# Reshaping a nanobody against a carboxypeptidase regulatory-like domain

The nanobody covered a surface of β-strands and adjoining loops on its target, a carboxypeptidase regulatory-like domain-containing protein from Bacteroidota. CDR3 ran along a strand edge, while CDR1 and CDR2 lay over a hydrophobic patch rimmed with charges. Every structure and binding outcome here came from prediction, not measurement.

Target sequence: MKNMKMTVLALGVMTAGLFAFKGLETGSIKGTVTPADGAVKAWALSATDTLKADIMNGAFEIVNVKPGDYRLIIEAKAPYKSTAKDGVSVKDAQPTDVGEIKLDQ

Starting nanobody: QWQLVESGGGLVQAGGSLRLSCTASGFTVSKVLMGWYRQTAGNEREWVAFIFPLGLLDYADSVKGRFTISRDNAKNTVYLQMNSLKPEDTAVYYCAALDEGYGSSGRVKTYWGQGTPVTVSS

Predicted structure:
């Protein structure tokens, strides 16, 4: 890992591993769905990572999202059609708000 | 215990077709986000196609229009139909089951098959 170096003193009273890693800051992806009962789940997909959140009263927040670019999938239930939003960029610990997603039939 | 067994890989000439199969046990494929990933030498596994519990299909841009994911619930099996194959599609293909777990939000746990190699020759 180029962006972090750890020096462990082999002979000292060094507590290896306890100090070394600051947790990667994770953010979230949040938004709303209209109508509020039209979808069941939100998914965030990257090339290598998948996260989800239940949609409750039309609101969702996908937590523990590492920085990166995601495809957001709203899994709708009949009669509504599922939808996708590309280019959802998560940069740090701040929430990324995608706003209101209006479902079609 | 969740298990996935892939089959259908092999050697095919460019422009050809293959159909991959993934038979699941320990869970019902229609209730789980199922997918196919692929891995080329020296790279991480990458998403190729998903079929969602409610039937939504999604594809990586590189395979759209050429690959089709489907499932047969009676056989508890997911398929990847690969048409118009290119040498760039050469990879080990993995079936995946993405277990949501019990939490209402967060990262899913992925279960993998053993992989099935696909080689597309010029």
């Amino acid at each position: 890992m180029k962006n972090m170096k750890m020096t462990v003193l082999a002979l000292g009273v060094m507590t290896a591993g306890l100090f070394a890693f600051k947790g990667l800051e994770t953010g979230s992806i949040k938004g709303t769905v209209t109508p509020a009962d039209g979808a069941v789940k939100a998914w965030a997909l990257s090339a290598t990572d998948t996260l989800k959140a239940d949609i409750m009263n039309g609101a969702f927040e996908i937590v523990n999202v590492k920085p990166g670019d995601y495809r957001l999938i709203i899994e709708a239930k009949a009669p509504y059609k599922s939808t996708a939003k590309d280019g959802v960029s998560v940069k740090d610990a701040q929430p990324t708000d995608v706003g209101e997603i209006k479902l079609d039939q | 215990q969740w298990q996935l067994v892939e089959s259908g890989g092999g050697l095919v000439q460019a422009g050809g077709s293959l159909r991959l199969s993934c038979t699941a046990s320990g869970f019902t494929v229609s209730k789980v986000l199922m997918g196919w990933y692929r891995q080329t030498a020296g790279n991480e596994r990458e998403w190729v196609a998903f079929i969602f519990p409610l039937g939504l299909l999604d594809y990586a841009d590189s395979v759209k229009g050429r690959f089709t994911i489907s499932r047969d619930n009676a056989k508890n099996t997911v398929y990847l139909q690969m048409n118009s194959l290119k040498p760039e599609d050469t990879a080990v293909y993995y079936c995946a089951a993405l277990d949501e777990g019990y939490g209402s939000s967060g990262r899913v746990k992925t279960y993998w098959g053993q992989g099935t190699p696909v080689t597309v020759s010029s």

Numbering is sequential along each chain, and residues belong to the nanobody unless marked as the target's. Each trial altered the incumbent, the best design so far, and changes were carried forward only when they outranked it.

## The strand edge and the charged rim

Trial 1 combined S104P, S105A and G106H in CDR3 and scored below the incumbent. Backbone pairing with target K52 and D54 survived, but A105 lacked the hydroxyl that had hydrogen-bonded to the backbone of target E61 and V63. That loss was a plausible cause, though not an isolated one.

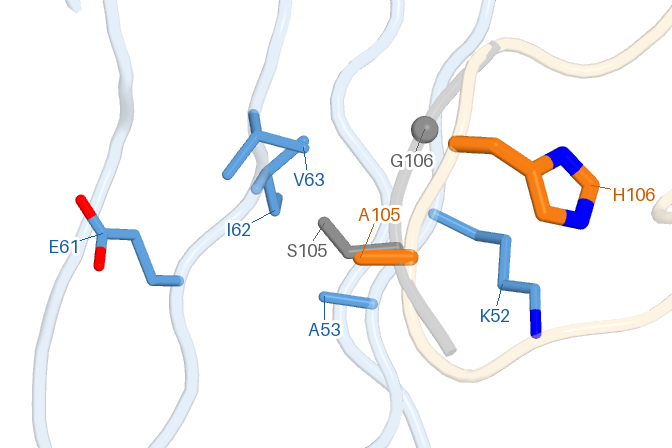
S105A and G106H near target K52, A53, E61 and V63, with old side chains gray, new ones orange and target residues blue. Throughout, dashed lines are the polar contacts of just the one model drawn; only those that persist from model to model count as bonds in the text.

In trial 2, P53G, D58R and S104T gave a large predicted loss. Positions 53 and 104 kept their contacts, whereas R58 in CDR2 gave up aspartate's salt bridge to target R71. Facing one arginine with another probably hurt, and glycine may have loosened the loop.

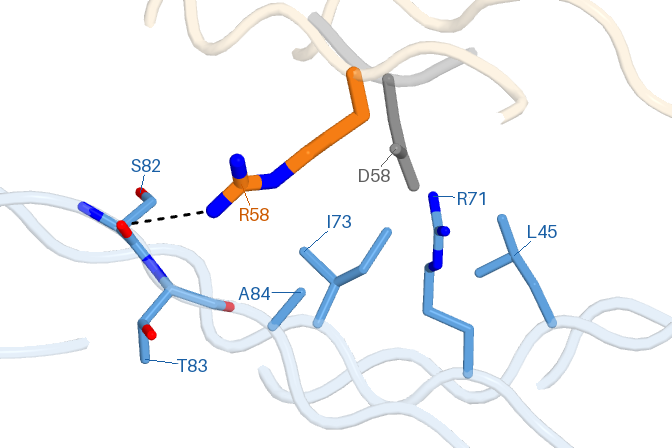
D58R near target L45, R71 and I73.

Trial 3, E100P with R107K, was predicted to be neutral and was not kept. P100 traded a salt bridge to target K41 and packing against target W43 for a backbone hydrogen bond to target K52, and removed a negative charge near target D54. K107 preserved the salt bridge to target D49 but not the bond to target N64. These effects may have cancelled out.

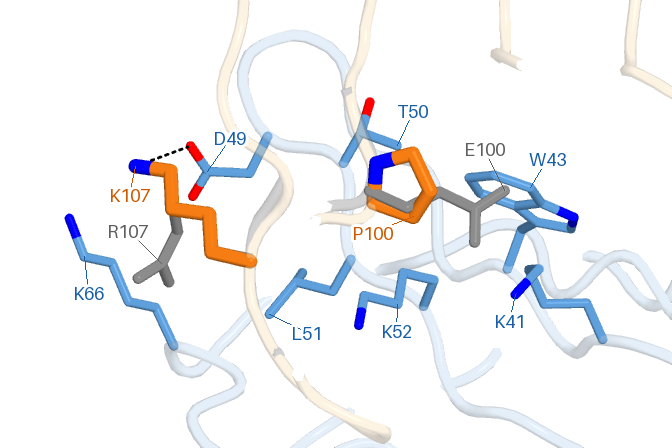
R107K and E100P near target K41, W43, D49 and K52.

With S104M, S105E and R107I, trial 4 ranked lower. M104 and I107 only grazed target K52, and the backbone bonds from positions 103, 104 and 108 disappeared. E105 found contacts with target V63 and N64, but these apparently could not make up for a loop loosened from the strand edge.

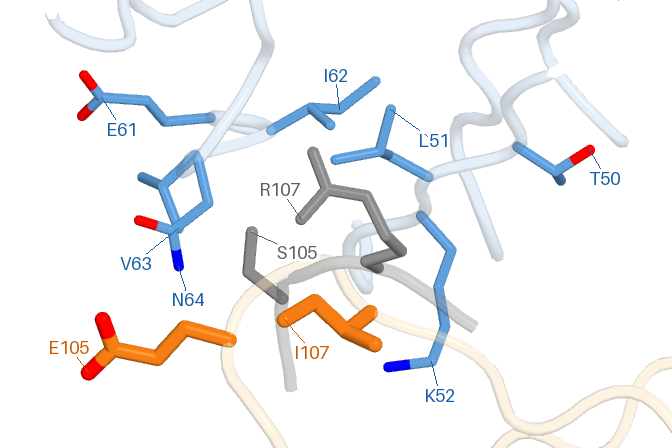
R107I and S105E near target L51, K52, V63 and N64.

## CDR2 and the tip of CDR3

The CDR2 changes L54E and L56D, in trial 5, were predicted to be deleterious. D56 gained hydrogen bonds to target S82, but E54 lost leucine's packing and backbone bond with target E75. Repulsion between the two glutamates was a likely contributor.

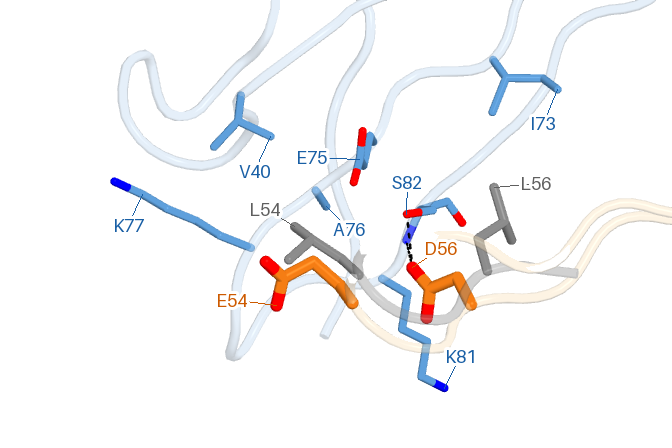
L56D and L54E near target I73, E75 and S82.

Trial 6 paired L54H with G106Y and was expected to be a weaker binder. H54 hydrogen-bonded to target E75, and Y106 reached target V63 and N64. However, positions 54, 103 and 104 lost their original backbone bonds, suggesting that the new rings were accommodated at the main chain's expense.

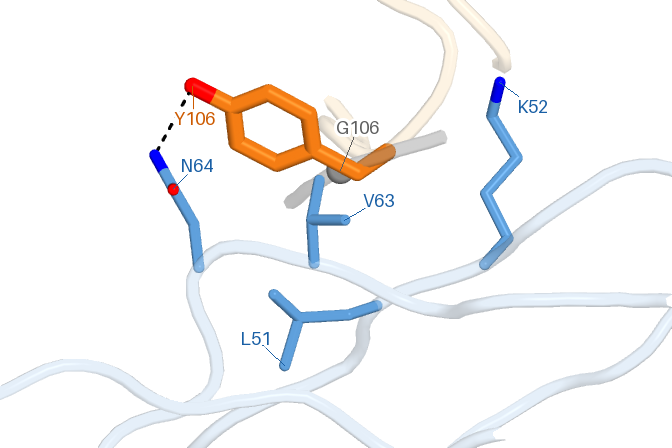
G106Y near target L51, K52, V63 and N64.

E100D, G103R and S105E scored below the incumbent in trial 7. Neither D100 nor R103 held a lasting contact, and E105 rested against target A53 without serine's hydrogen bonds. A charged glutamate cannot donate such bonds, and a new salt bridge from D99 to target K52 seemingly did not compensate.

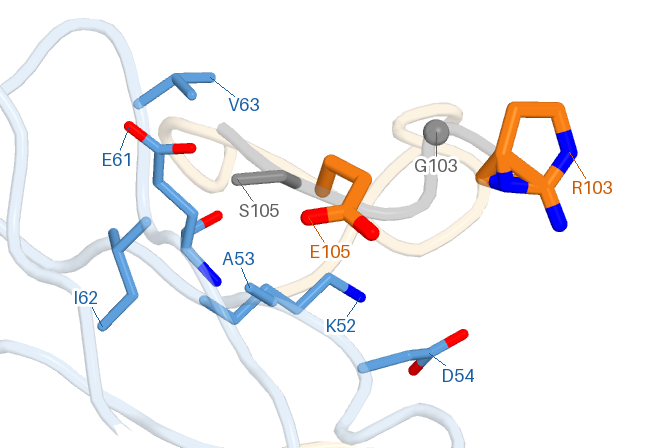
S105E and G103R near target K52, A53, E61 and V63.

Trial 8 made S105F alone, for a predicted loss. The ring lay against target A53 and V63 but could not bond to the backbone of target E61 and V63. This single change suggested that a small hydroxyl-bearing side chain was worth more here than added hydrophobic surface.

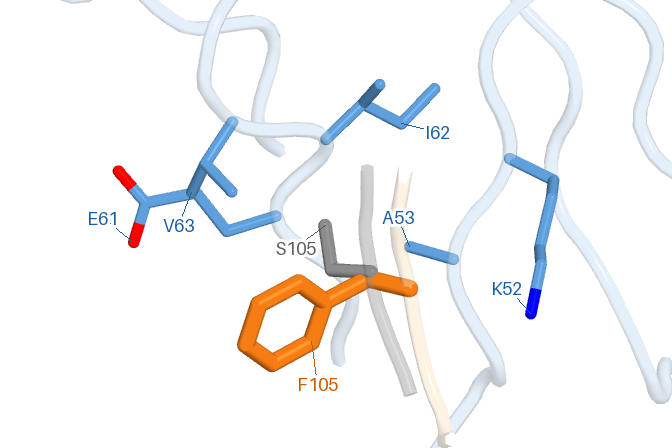
S105F near target A53, E61 and V63.

## The flanks of CDR3 and the neighbouring sheet

In trial 9, R107P ranked higher and became the incumbent. Arginine had formed a salt bridge with target D49 but also sat near the positive target K66. Proline gave up both interactions and nestled against target L51 and N64 as the pose shifted. Since lysine and isoleucine had appeared here only alongside other changes, the source of the benefit remained open: a stiffer loop, relief from repulsion, or both.

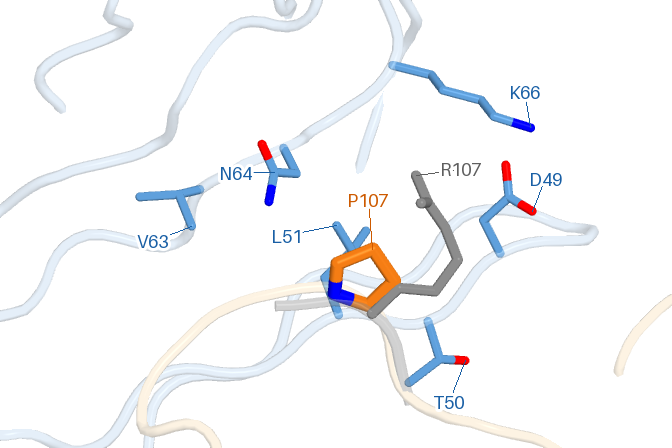
R107P near target D49, L51, N64 and K66.

Trial 10 added D58T, E100P and S105T, a predicted gain, and all three were carried forward. T105 kept serine's hydrogen bonds while adding contact with target V63, as its extra methyl group would allow. T58 replaced the salt bridge to target R71 with a hydrogen bond, and P100 held target K52 while releasing target K41 and W43. The pose shifted again, bringing framework W47 against target L45 and R71. No single change could be credited.

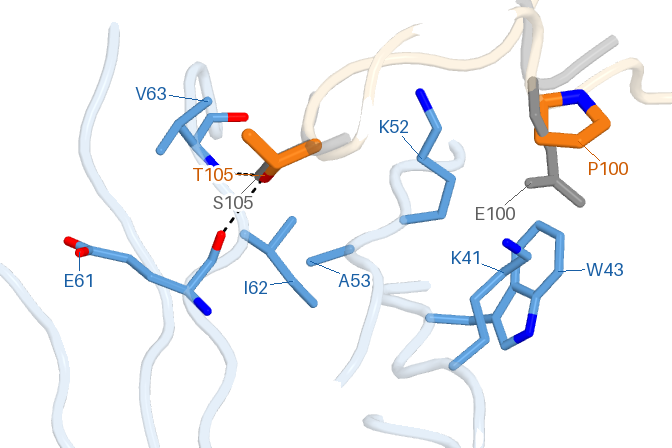
S105T and E100P near target K41, K52, E61 and V63.

L54I and Y59R, in trial 11, scored far below this incumbent. R59 kept the backbone bond to target R71, but I54 lost its own to target E75, and F52 also parted from that glutamate. Branching close to the backbone may have distorted CDR2, or the added positive charge may have been unwelcome near target R71.

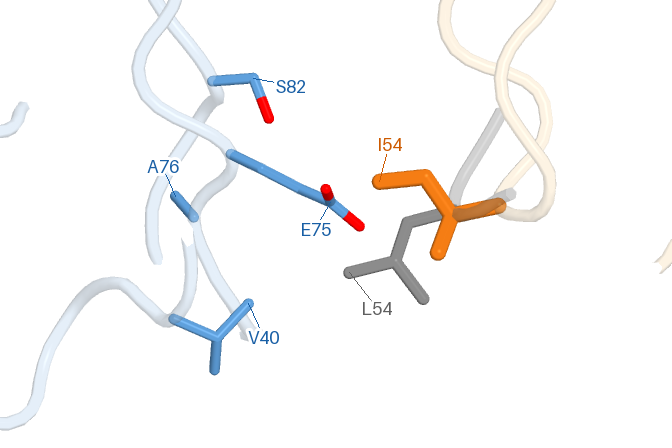
L54I near target V40, E75 and A76.

Trial 12 introduced F52L, T105W and V108L and ranked far lower. The complex could not be modelled reliably, so no new contacts were available to explain it. The changes had replaced a ring resting on target W43, I73 and E75, along with two compact side chains at the strand edge.

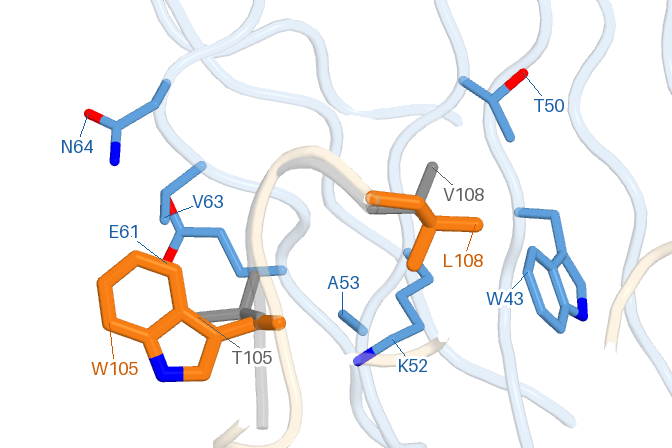
T105W and V108L with target W43, T50, A53 and V63.

On its own, T105Y was predicted to be strongly deleterious in trial 13. Tyrosine leaned on target A53 and D54 and lost the bonds to target E61 and V63. A hydroxyl alone thus seemed insufficient: it probably had to sit near the main chain, as in serine or threonine.

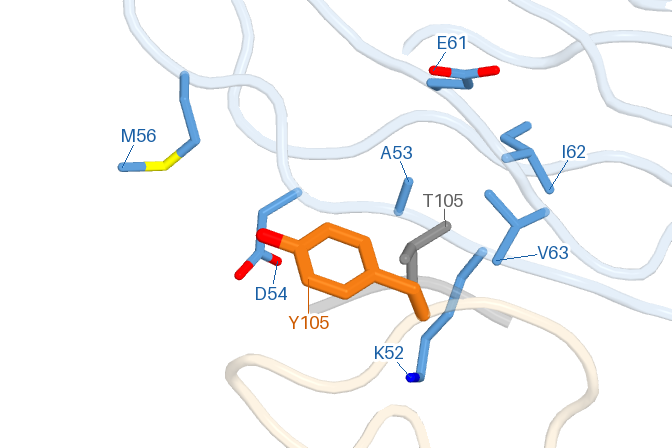
T105Y near target A53, D54, E61 and V63.

## The hydrophobic patch

Trial 14, K31S with L56Y, scored above the incumbent and replaced it. Position 31 in CDR1 made no lasting contact before or after. Y56 covered target I73 and S82 as leucine had, and T58 now touched target I73 too. The broader ring may have fitted this patch better, although removing lysine's charge could also have helped.

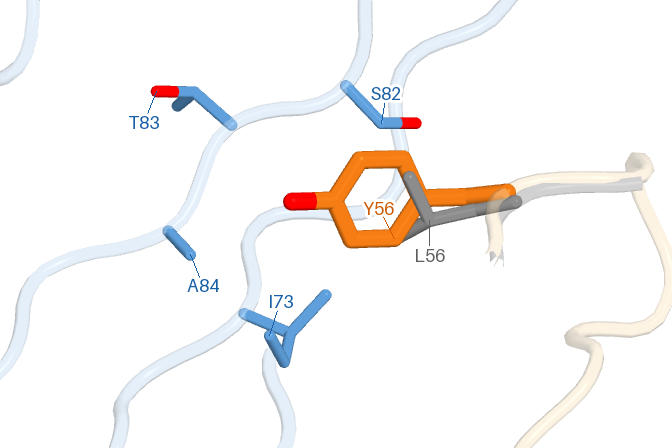
L56Y near target I73, S82, T83 and A84.

V108Y produced a large predicted loss in trial 15. Valine had both touched target T50 and paired with its backbone. Tyrosine abandoned both for contact with target W43 and K52, while P100 and P107 lost some packing. The bulky ring probably pried this end of CDR3 from the strand.

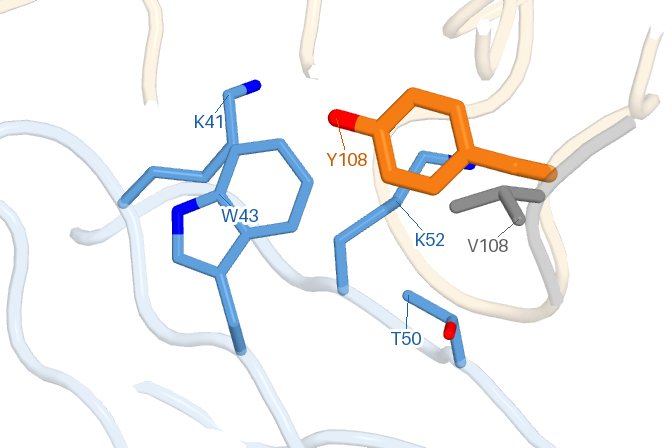
V108Y near target W43, T50 and K52.

Trial 16 made L33F in CDR1 and was expected to be a much weaker binder. Phenylalanine kept leucine's contact with target W43 and extended to target L45 and T50, but L54 lost its backbone bond to target E75. The ring may have acted as a wedge, touching more of the target while disturbing the fit nearby.

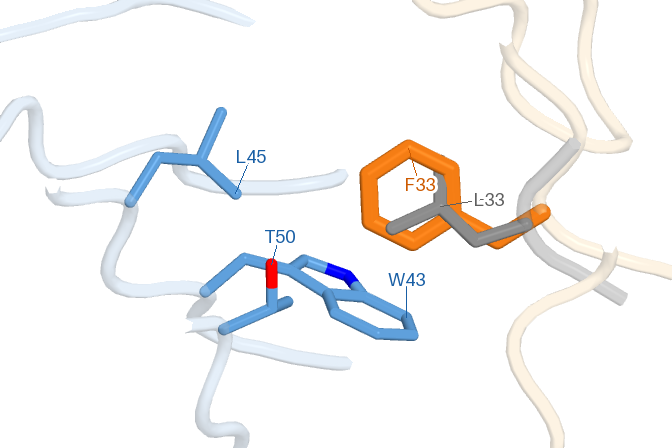
L33F near target W43, L45 and T50.

## The interface as a whole

The best design came from trial 14. It carried K31S, L56Y, D58T, E100P, S105T and R107P, and ranked far higher than the starting nanobody.

Final nanobody: QWQLVESGGGLVQAGGSLRLSCTASGFTVSSVLMGWYRQTAGNEREWVAFIFPLGYLTYADSVKGRFTISRDNAKNTVYLQMNSLKPEDTAVYYCAALDPGYGSTGPVKTYWGQGTPVTVSS

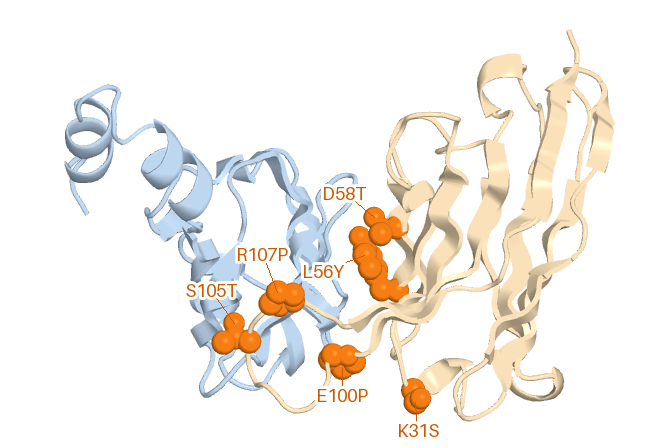
The final complex, with the target pale blue, the nanobody pale orange and side chains that differ from the start as orange spheres.

The predictions favored a CDR3 whose backbone paired with the target's strand edge, through S104, G106 and V108 to target D54, K52 and T50. Compact residues suited this loop: proline at 107, valine at 108, and threonine or serine at 105, bonding to the backbone of target E61 and V63. Proline at 100 was at least tolerated.

Across the sheet, they favored leucine at 33 on target W43. The best design also held aromatic F52 and Y56 around target I73, leucine at 54 against target E75, and threonine at 58 bonded to target R71. W47 and F50, never varied, covered target L45.

The clearest things to avoid were aromatic rings at 33, 105 and 108. Combined changes also cast doubt on arginine at 58 and on replacing L54 or G106. Added side-chain contact was generally not predicted to pay when it cost an existing backbone hydrogen bond.